# Shaping a minibinder against a STAS domain

The target is a STAS domain-containing protein from Acidihalobacter, and the chain shown may be just one domain of it. Its binding site is largely helical, with nonpolar side chains such as I22, V25, M61 and F95 lying among polar ones such as Q58, R65 and E66.

Target sequence: MDIVAERQGDRMQLSLMGDLDIYGVADIHAHLASALDEAATVSLDLSRVENVDAAGIQLLMAVKREAGHRDKTFALIHHSACVIEAIELCQLERFFGDPLVLRPAAGRRT

The starting minibinder has 63 residues and meets this site with its first two helices and the loop between them.

Starting sequence: SEAKKIQLEALKENQEEFLKLPKKELFSYFEYWKKAQKESEKNIEKLKEAIEKVKEYIKKLKQ

A model of the two together, with the target as the first chain:
């Protein structure tokens, strides 16, 4: 999996591509923790996440908790279908608090 | 797949215990899970056993 970061002042947006799973959680956590050190608001774009497992979701839960303890904002944006399914199955919508609207996917309709 | 669904359902059941895990123990937890899951990749029954071991391991990390 790949991670790309873009900084805009005191905000950072990271984009995750490929797998959000047990094999990547350490690297993903390191990037997100570093982002939380450098910015007040961190957004994680999940639109290109192709696969997710329970460890990946737990990693996001841990980062959300860490951000809250530090009075920083961690937001999930542009959830892919597999991420939405996982969050809904675990009933974590209220824990994360981000909208699970499929607005980006509408662009490919006929 | 069924294996991922089983794991996600176990996550739902253990959310509160996971959230009590100290930050310093996070990677010990993930390493333990990775080893347990690796041994279970071939068999759903072994996966269920690995999930139970992980549930007990997380309790130890809180003590």
């Amino acid at each position: 999996m790949d991670i790309v970061a873009e900084r805009q002042g005191d905000r950072m947006q990271l984009s995750l591509m490929g797998d959000l799973d047990i094999y990547g959680v350490a690297d993903i956590h390191a990037h997100l923790a570093s982002a939380l050190d450098e910015a007040a608001t961190v957004s994680l774009d999940l639109s290109r996440v192709e696969n997710v497992d329970a460890a990946g979701i737990q990693l996001l839960m841990a980062v959300k908790r860490e951000a809250g303890h530090r009075d920083k904002t961690f937001a999930l944006i542009h959830h892919s279908a597999c991420v939405i399914e996982a969050i809904e199955l675990c009933q974590l919508e209220r824990f994360f608090g981000d909208p699970l609207v499929l607005r980006p996917a509408a662009g490919r309709r006929t | 797949s069924e294996a991922k669904k089983i794991q996600l359902e176990a996550l739902k059941e253990n959310q509160e215990e996971f959230l009590k895990l100290p930050k310093k123990e996070l990677f010990s937890y993930f390493e333990y899970w990775k080893k347990a899951q690796k041994e279970s990749e071939k068999n759903i029954e072994k996966l269920k056993e690995a999930i139970e071991k992980v549930k007990e391991y997380i309790k130890k990390l809180k003590q």

All structures and binding effects described here are computed predictions, not measurements. Each variant is built from and compared with the baseline, the best design so far. Residues belong to the binder unless marked as the target's.

## The two helices and their connecting loop

K20->Q/K23->T gives a large predicted loss. Position 20 only grazes target R65 either way. In helix 2, K23 forms a salt bridge with target E66, whereas threonine hydrogen-bonds to target R65 and E66 and touches target H29. Meanwhile, Q15 and F18 lose contact with target M61, and L26 with target A62, so the new hydrogen bonds may come at the expense of neighboring packing.

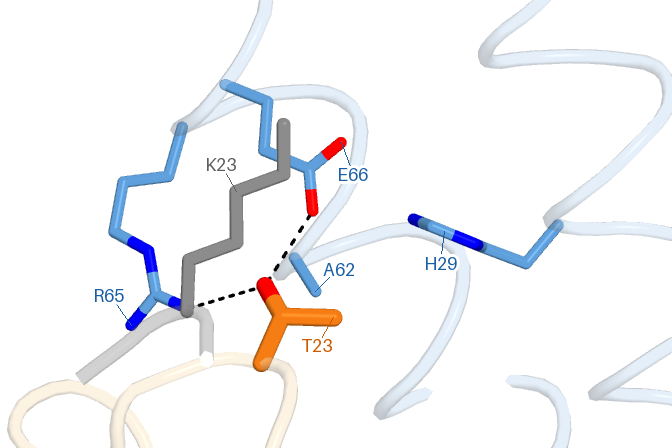
K23->T near target H29, A62, R65 and E66, with the old side chain gray, the new one orange and target residues blue. These views use one predicted model apiece and draw its polar contacts as dashes; the text follows the consensus of the predictions, so the two can differ.

F18->K/F30->Y/E41->F is predicted to be severely damaging, and the variant cannot be placed reliably on the target. In the baseline, F18 of helix 1 lies against target Q58, M61 and A62, while F30 of helix 2 sits among target I22, V25, A55, Q58 and L59. A charge and a hydroxyl probably suit these mostly nonpolar surroundings poorly. Loop residue E41 only brushes target Y23.

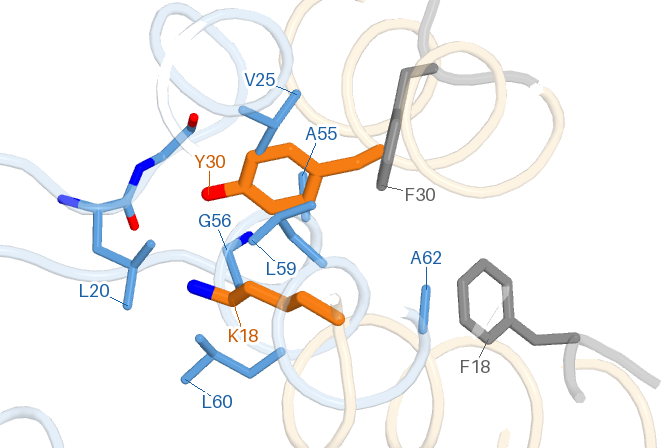
F30->Y and F18->K overlaid on the baseline pose, with target residues including V25, A55, L59 and A62.

L11->H/F30->L also brings a large predicted loss, with no dependable binding mode. L11 in helix 1 covers target A54, I57, Q58 and C90. Histidine is more polar, and leucine at 30 is smaller than the original ring, so both helices may lose nonpolar contact.

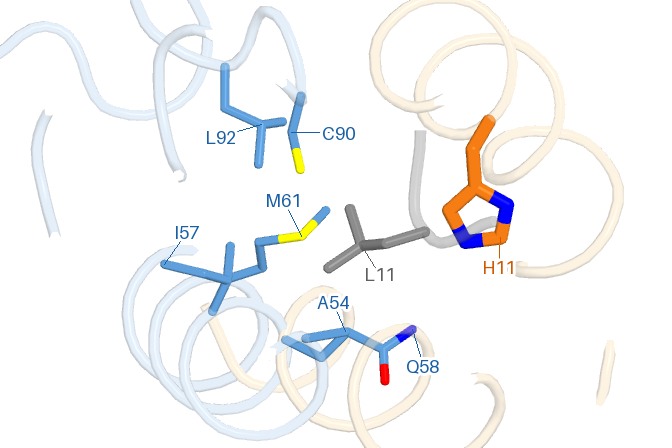
L11->H overlaid on the baseline pose, near target A54, I57, Q58 and C90.

For F18->G/L26->I, the predicted loss is large and the complex uncertain. Glycine removes the ring that meets target M61 and tends to destabilize helices. Isoleucine reshapes the helix 2 side chain that rests on target A62.

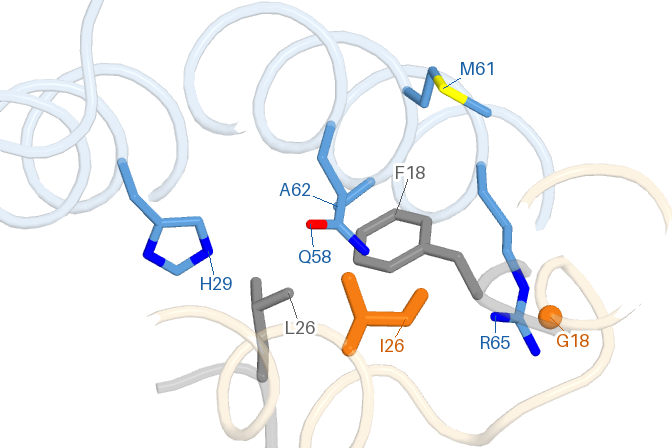
F18->G and L26->I beside target Q58, M61, A62 and R65.

K5->V/K12->L/W33->I is predicted to be highly damaging, leaving no reliable pose. In helix 1, K12 lies along target C90 and Q91, and K5 skims target L89. W33 of helix 2 is only just within reach of target A55. These modest contacts do not readily explain the loss.

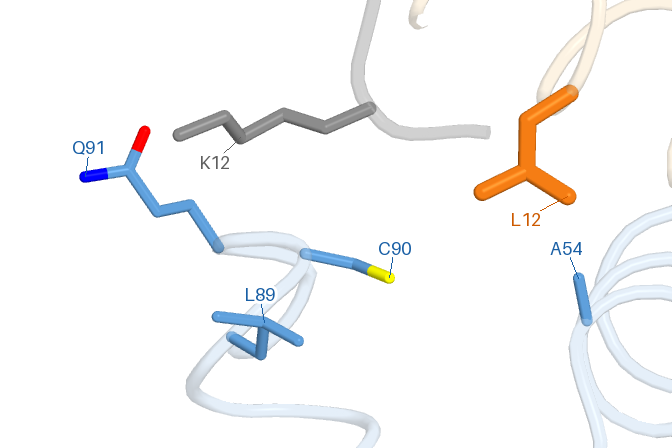
K12->L overlaid on the baseline pose, near target L89, C90 and Q91.

K4->Q/Q7->R/L19->V produces a large predicted loss and an unresolved binding mode. K4 hydrogen-bonds to target N51, and Q7 grazes target A54. At the far end of helix 1, L19 contacts target M61 and F95 while its backbone hydrogen-bonds to target R65. The shorter valine may fall short of that nonpolar pair.

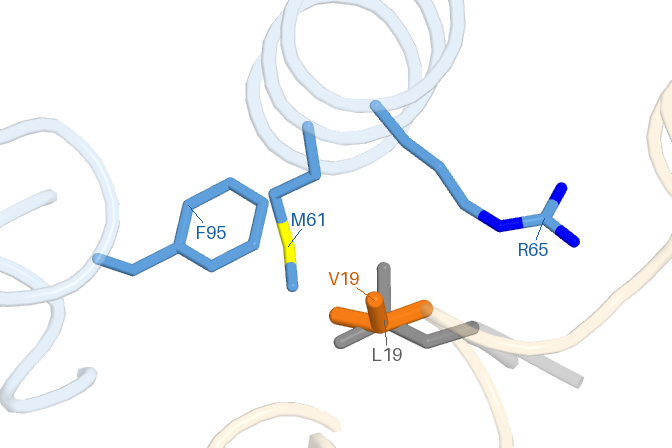
L19->V beside target M61, R65 and F95.

With L11->S/L26->T/F27->N, the predicted loss is again large, and no trustworthy complex emerges. The original side chains meet the target at I57 and its neighbors (L11), A62 (L26), and A26 and H29 (F27). All become smaller and polar, which probably strips away hydrophobic contact.

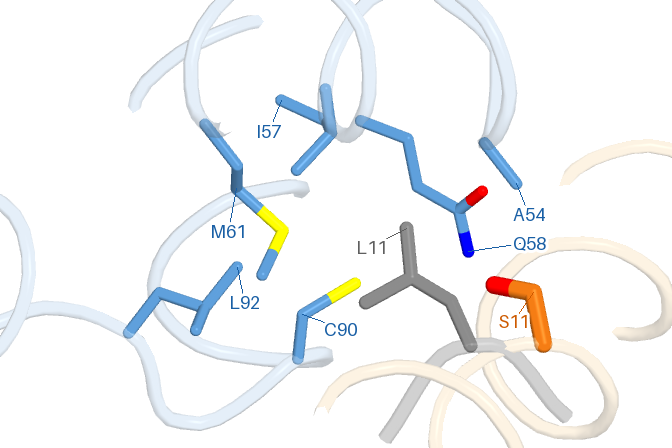
L11->S near target A54, I57, Q58 and C90.

## Helix 2 and the turn leading into it

L26->I/W33->F is predicted to be damaging, though less severely. F33 settles against target I22, A54 and A55, where tryptophan only skimmed A55. I26, however, merely brushes target A62 and R65, giving up leucine's firmer contact with A62. Side-chain shape may therefore matter at 26. Since a pose survives here, F18->G is the likelier reason the earlier variant containing I26 lacks one.

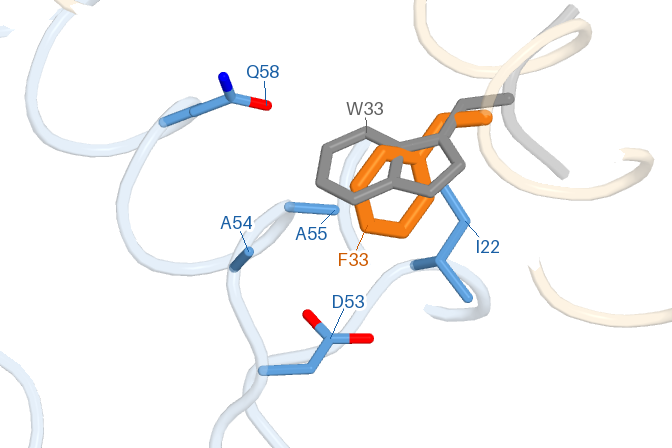
W33->F near target I22, A54 and A55.

L21->E/P22->D/F27->Y gives a large predicted loss. In the loop, L21's backbone hydrogen bond to target R65 gives way to a glutamate salt bridge with it and a hydrogen bond to target H69. D22 loses proline's faint touch on target R65. Y27 keeps the contacts with target A26 and H29 and adds hydrogen bonds to both.

Elsewhere, L11 gains contact with target M61 but F18 loses it, K23 leaves target E66, and Y29 loses its hydrogen bond to target Q58. The added polar bonds apparently fail to offset this rearrangement.

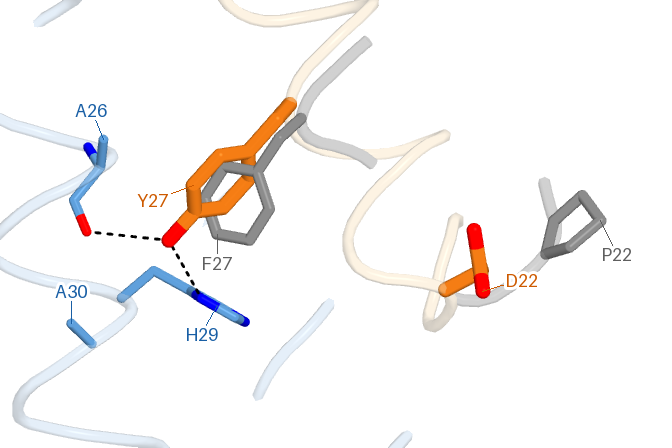
F27->Y and P22->D, with target A26, H29 and A30.

F27->W/F30->V is predicted to be strongly damaging, and its placement is uncertain. Tryptophan adds bulk beside target A26 and H29, while valine probably cannot span the patch around target I22, V25 and L59 that F30 covers.

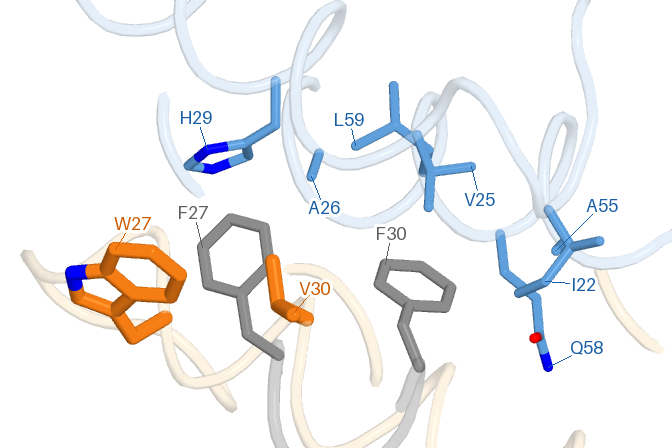
F30->V and F27->W overlaid on the baseline pose, near target I22, V25, A26, H29 and L59.

## The patch around target M61

F18->R/K34->P leads to a large predicted loss without a credible pose. Arginine puts a charge where the ring meets target M61 and A62. Proline removes K34's contact with target I22 and Y23 and could kink helix 2, so either replacement might be responsible.

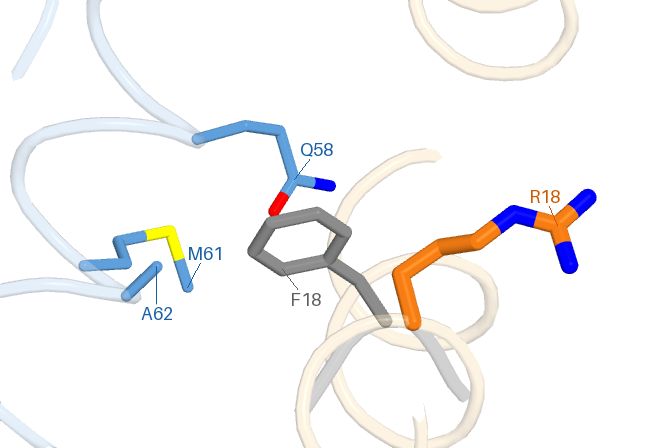
F18->R beside target Q58, M61 and A62.

F18->M/L21->K is predicted to be very damaging, with no settled binding mode. Methionine is nonpolar but lacks the flat ring that lies against target Q58, M61 and A62. L21 binds target R65 through its backbone, and a lysine here might repel that arginine.

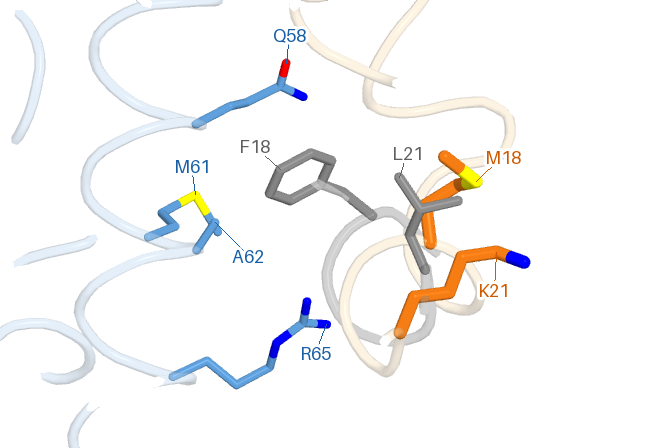
F18->M and L21->K overlaid on the baseline pose, near target Q58, M61, A62 and R65.

A large predicted loss follows Q7->W/L19->D, which also lacks a reliable pose. Tryptophan adds bulk where Q7 hardly reaches target A54. Aspartate might seem a match for nearby target R65, but L19 binds that residue through its backbone. Its side chain faces target M61 and F95, probably poor partners for a charge.

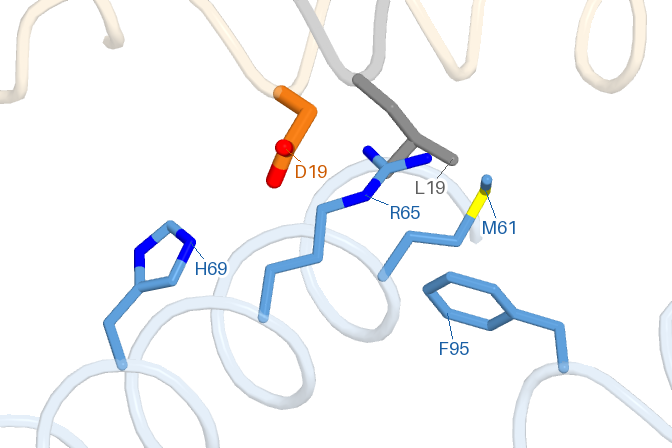
L19->D near target M61, R65 and F95.

F18->H/Y29->K is predicted to be severely damaging, leaving the binder's position in doubt. Histidine retains a ring beside target M61, but a smaller, more polar one. Lysine removes the helix 2 tyrosine that both rests against target Q58 and hydrogen-bonds to it.

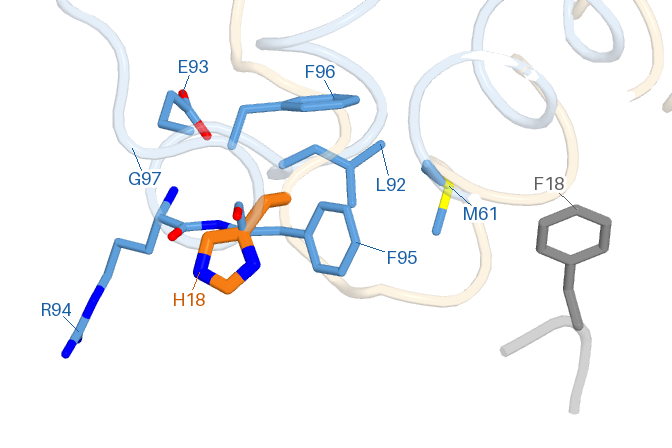
F18->H overlaid on the baseline pose, with target residues including M61, L92 and F95.

Q15->V/L21->E yields a large predicted loss and no dependable complex. In helix 1, Q15 contacts target M61 and L92 and hydrogen-bonds to the backbone of target C90. E21 is compatible with a pose in an earlier variant, so suspicion falls on valine, whose branching close to the backbone may suit this helical position poorly.

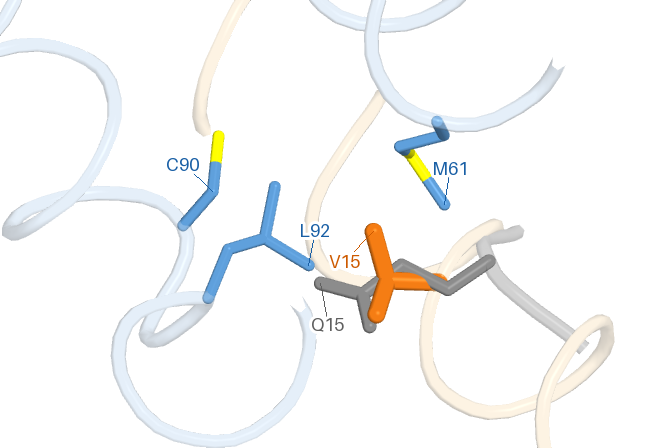
Q15->V beside target M61, C90 and L92.

## The rim of the site

K12->R/Q15->A/K38->D gives a predicted gain. R12 keeps lysine's contacts with target C90 and Q91. A15 gives up the hydrogen bond and only grazes target M61 and L92, while L11 now reaches M61. In helix 2, D38 hydrogen-bonds to target Y23, where lysine had no lasting contact.

Alanine's helix preference and the new bond may both help, though their effects cannot be separated. Q15's hydrogen bond is evidently dispensable in this combination. All three replacements enter the baseline.

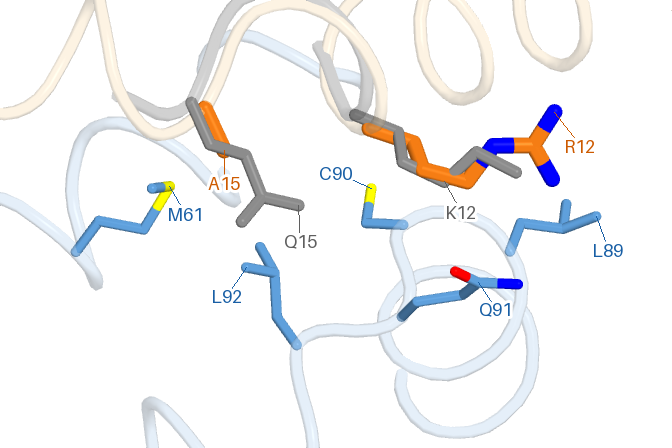
K12->R and Q15->A near target M61, C90, Q91 and L92.

K23->T/L26->T/F27->L is predicted to be highly damaging, with no reliable pose. In this baseline, K23 only brushes target R65, so a broken salt bridge is not an obvious explanation. Threonine may cover target A62 less well than L26 does, and leucine removes the ring beside target A26 and H29.

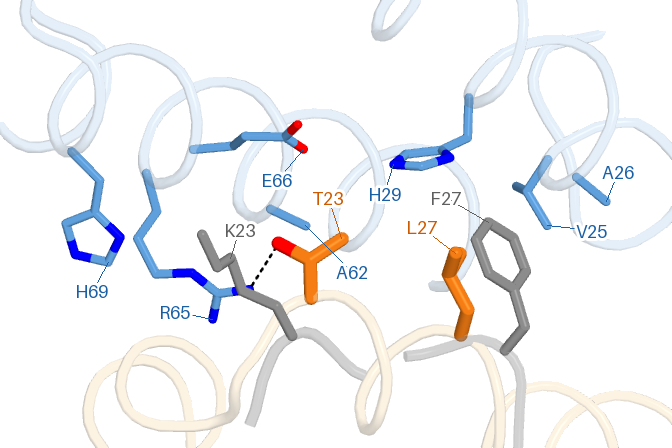
K23->T and F27->L near target A26, H29, R65 and E66.

K4->I/F27->L is predicted to be advantageous. Near the start of helix 1, I4 trades the hydrogen bond to target N51 for packing against target D53. L27 still meets target A26 but releases target H29, which L26 now contacts. Neither replacement can be credited alone, but L27 is clearly acceptable here, suggesting that the threonines harm the preceding variant. Both replacements are carried forward.

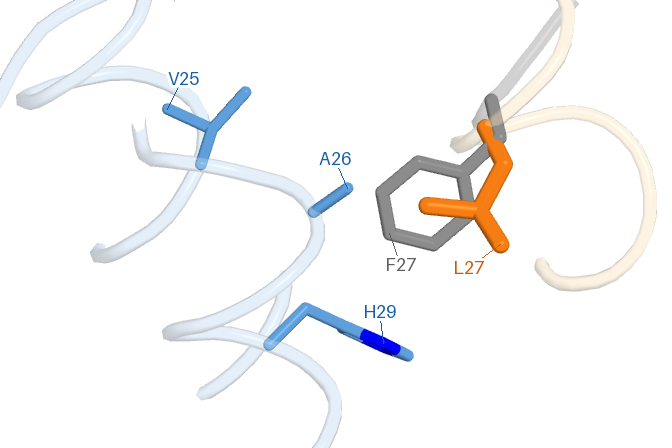
F27->L beside target V25, A26 and H29.

## What the target favors

The best design carries K4->I/K12->R/Q15->A/F27->L/K38->D. It shows a large predicted gain over the start and a confidently modelled interface, in which K23 again forms its salt bridge with target E66.

Final sequence: SEAIKIQLEALRENAEEFLKLPKKELLSYFEYWKKAQDESEKNIEKLKEAIEKVKEYIKKLKQ

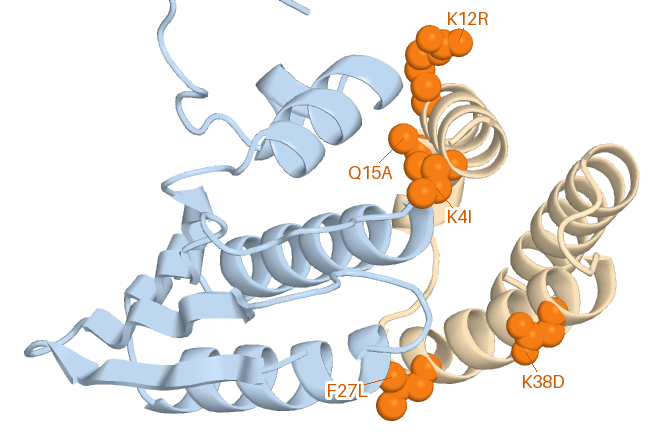
The final complex, with the target pale blue, the binder pale orange and the side chains that differ from the start as orange spheres.

The predictions favor a hydrophobic core spread over both helices. In helix 1, L8 meets target A54, A86 and L89, L11 covers target I57, M61 and C90, F18 meets target Q58 and M61, and L19 reaches target M61 and F95. In helix 2, L26 rests on target H29 and A62, and F30 fills the patch around target I22, V25 and L59. Leucine and phenylalanine appear well matched to these positions, although every variant tests several replacements at once.

Around this core, the models favor Y29 bonding to target Q58, the backbones of L19 and L21 bonding to target R65, K23 near target E66, and K34 and D38 beside target Y23. There is room for change at the rim, where I4, R12, A15 and L27 all belong to predicted gains.

The predictions argue against shrinking the core side chains or making them polar or charged. Every variant that replaces L11, F18, L19, L26 or F30 gives a predicted loss, even when the substitute is nonpolar. Extra hydrogen bonds or salt bridges also appear to be a poor trade when they disturb the packing around target M61 and A62.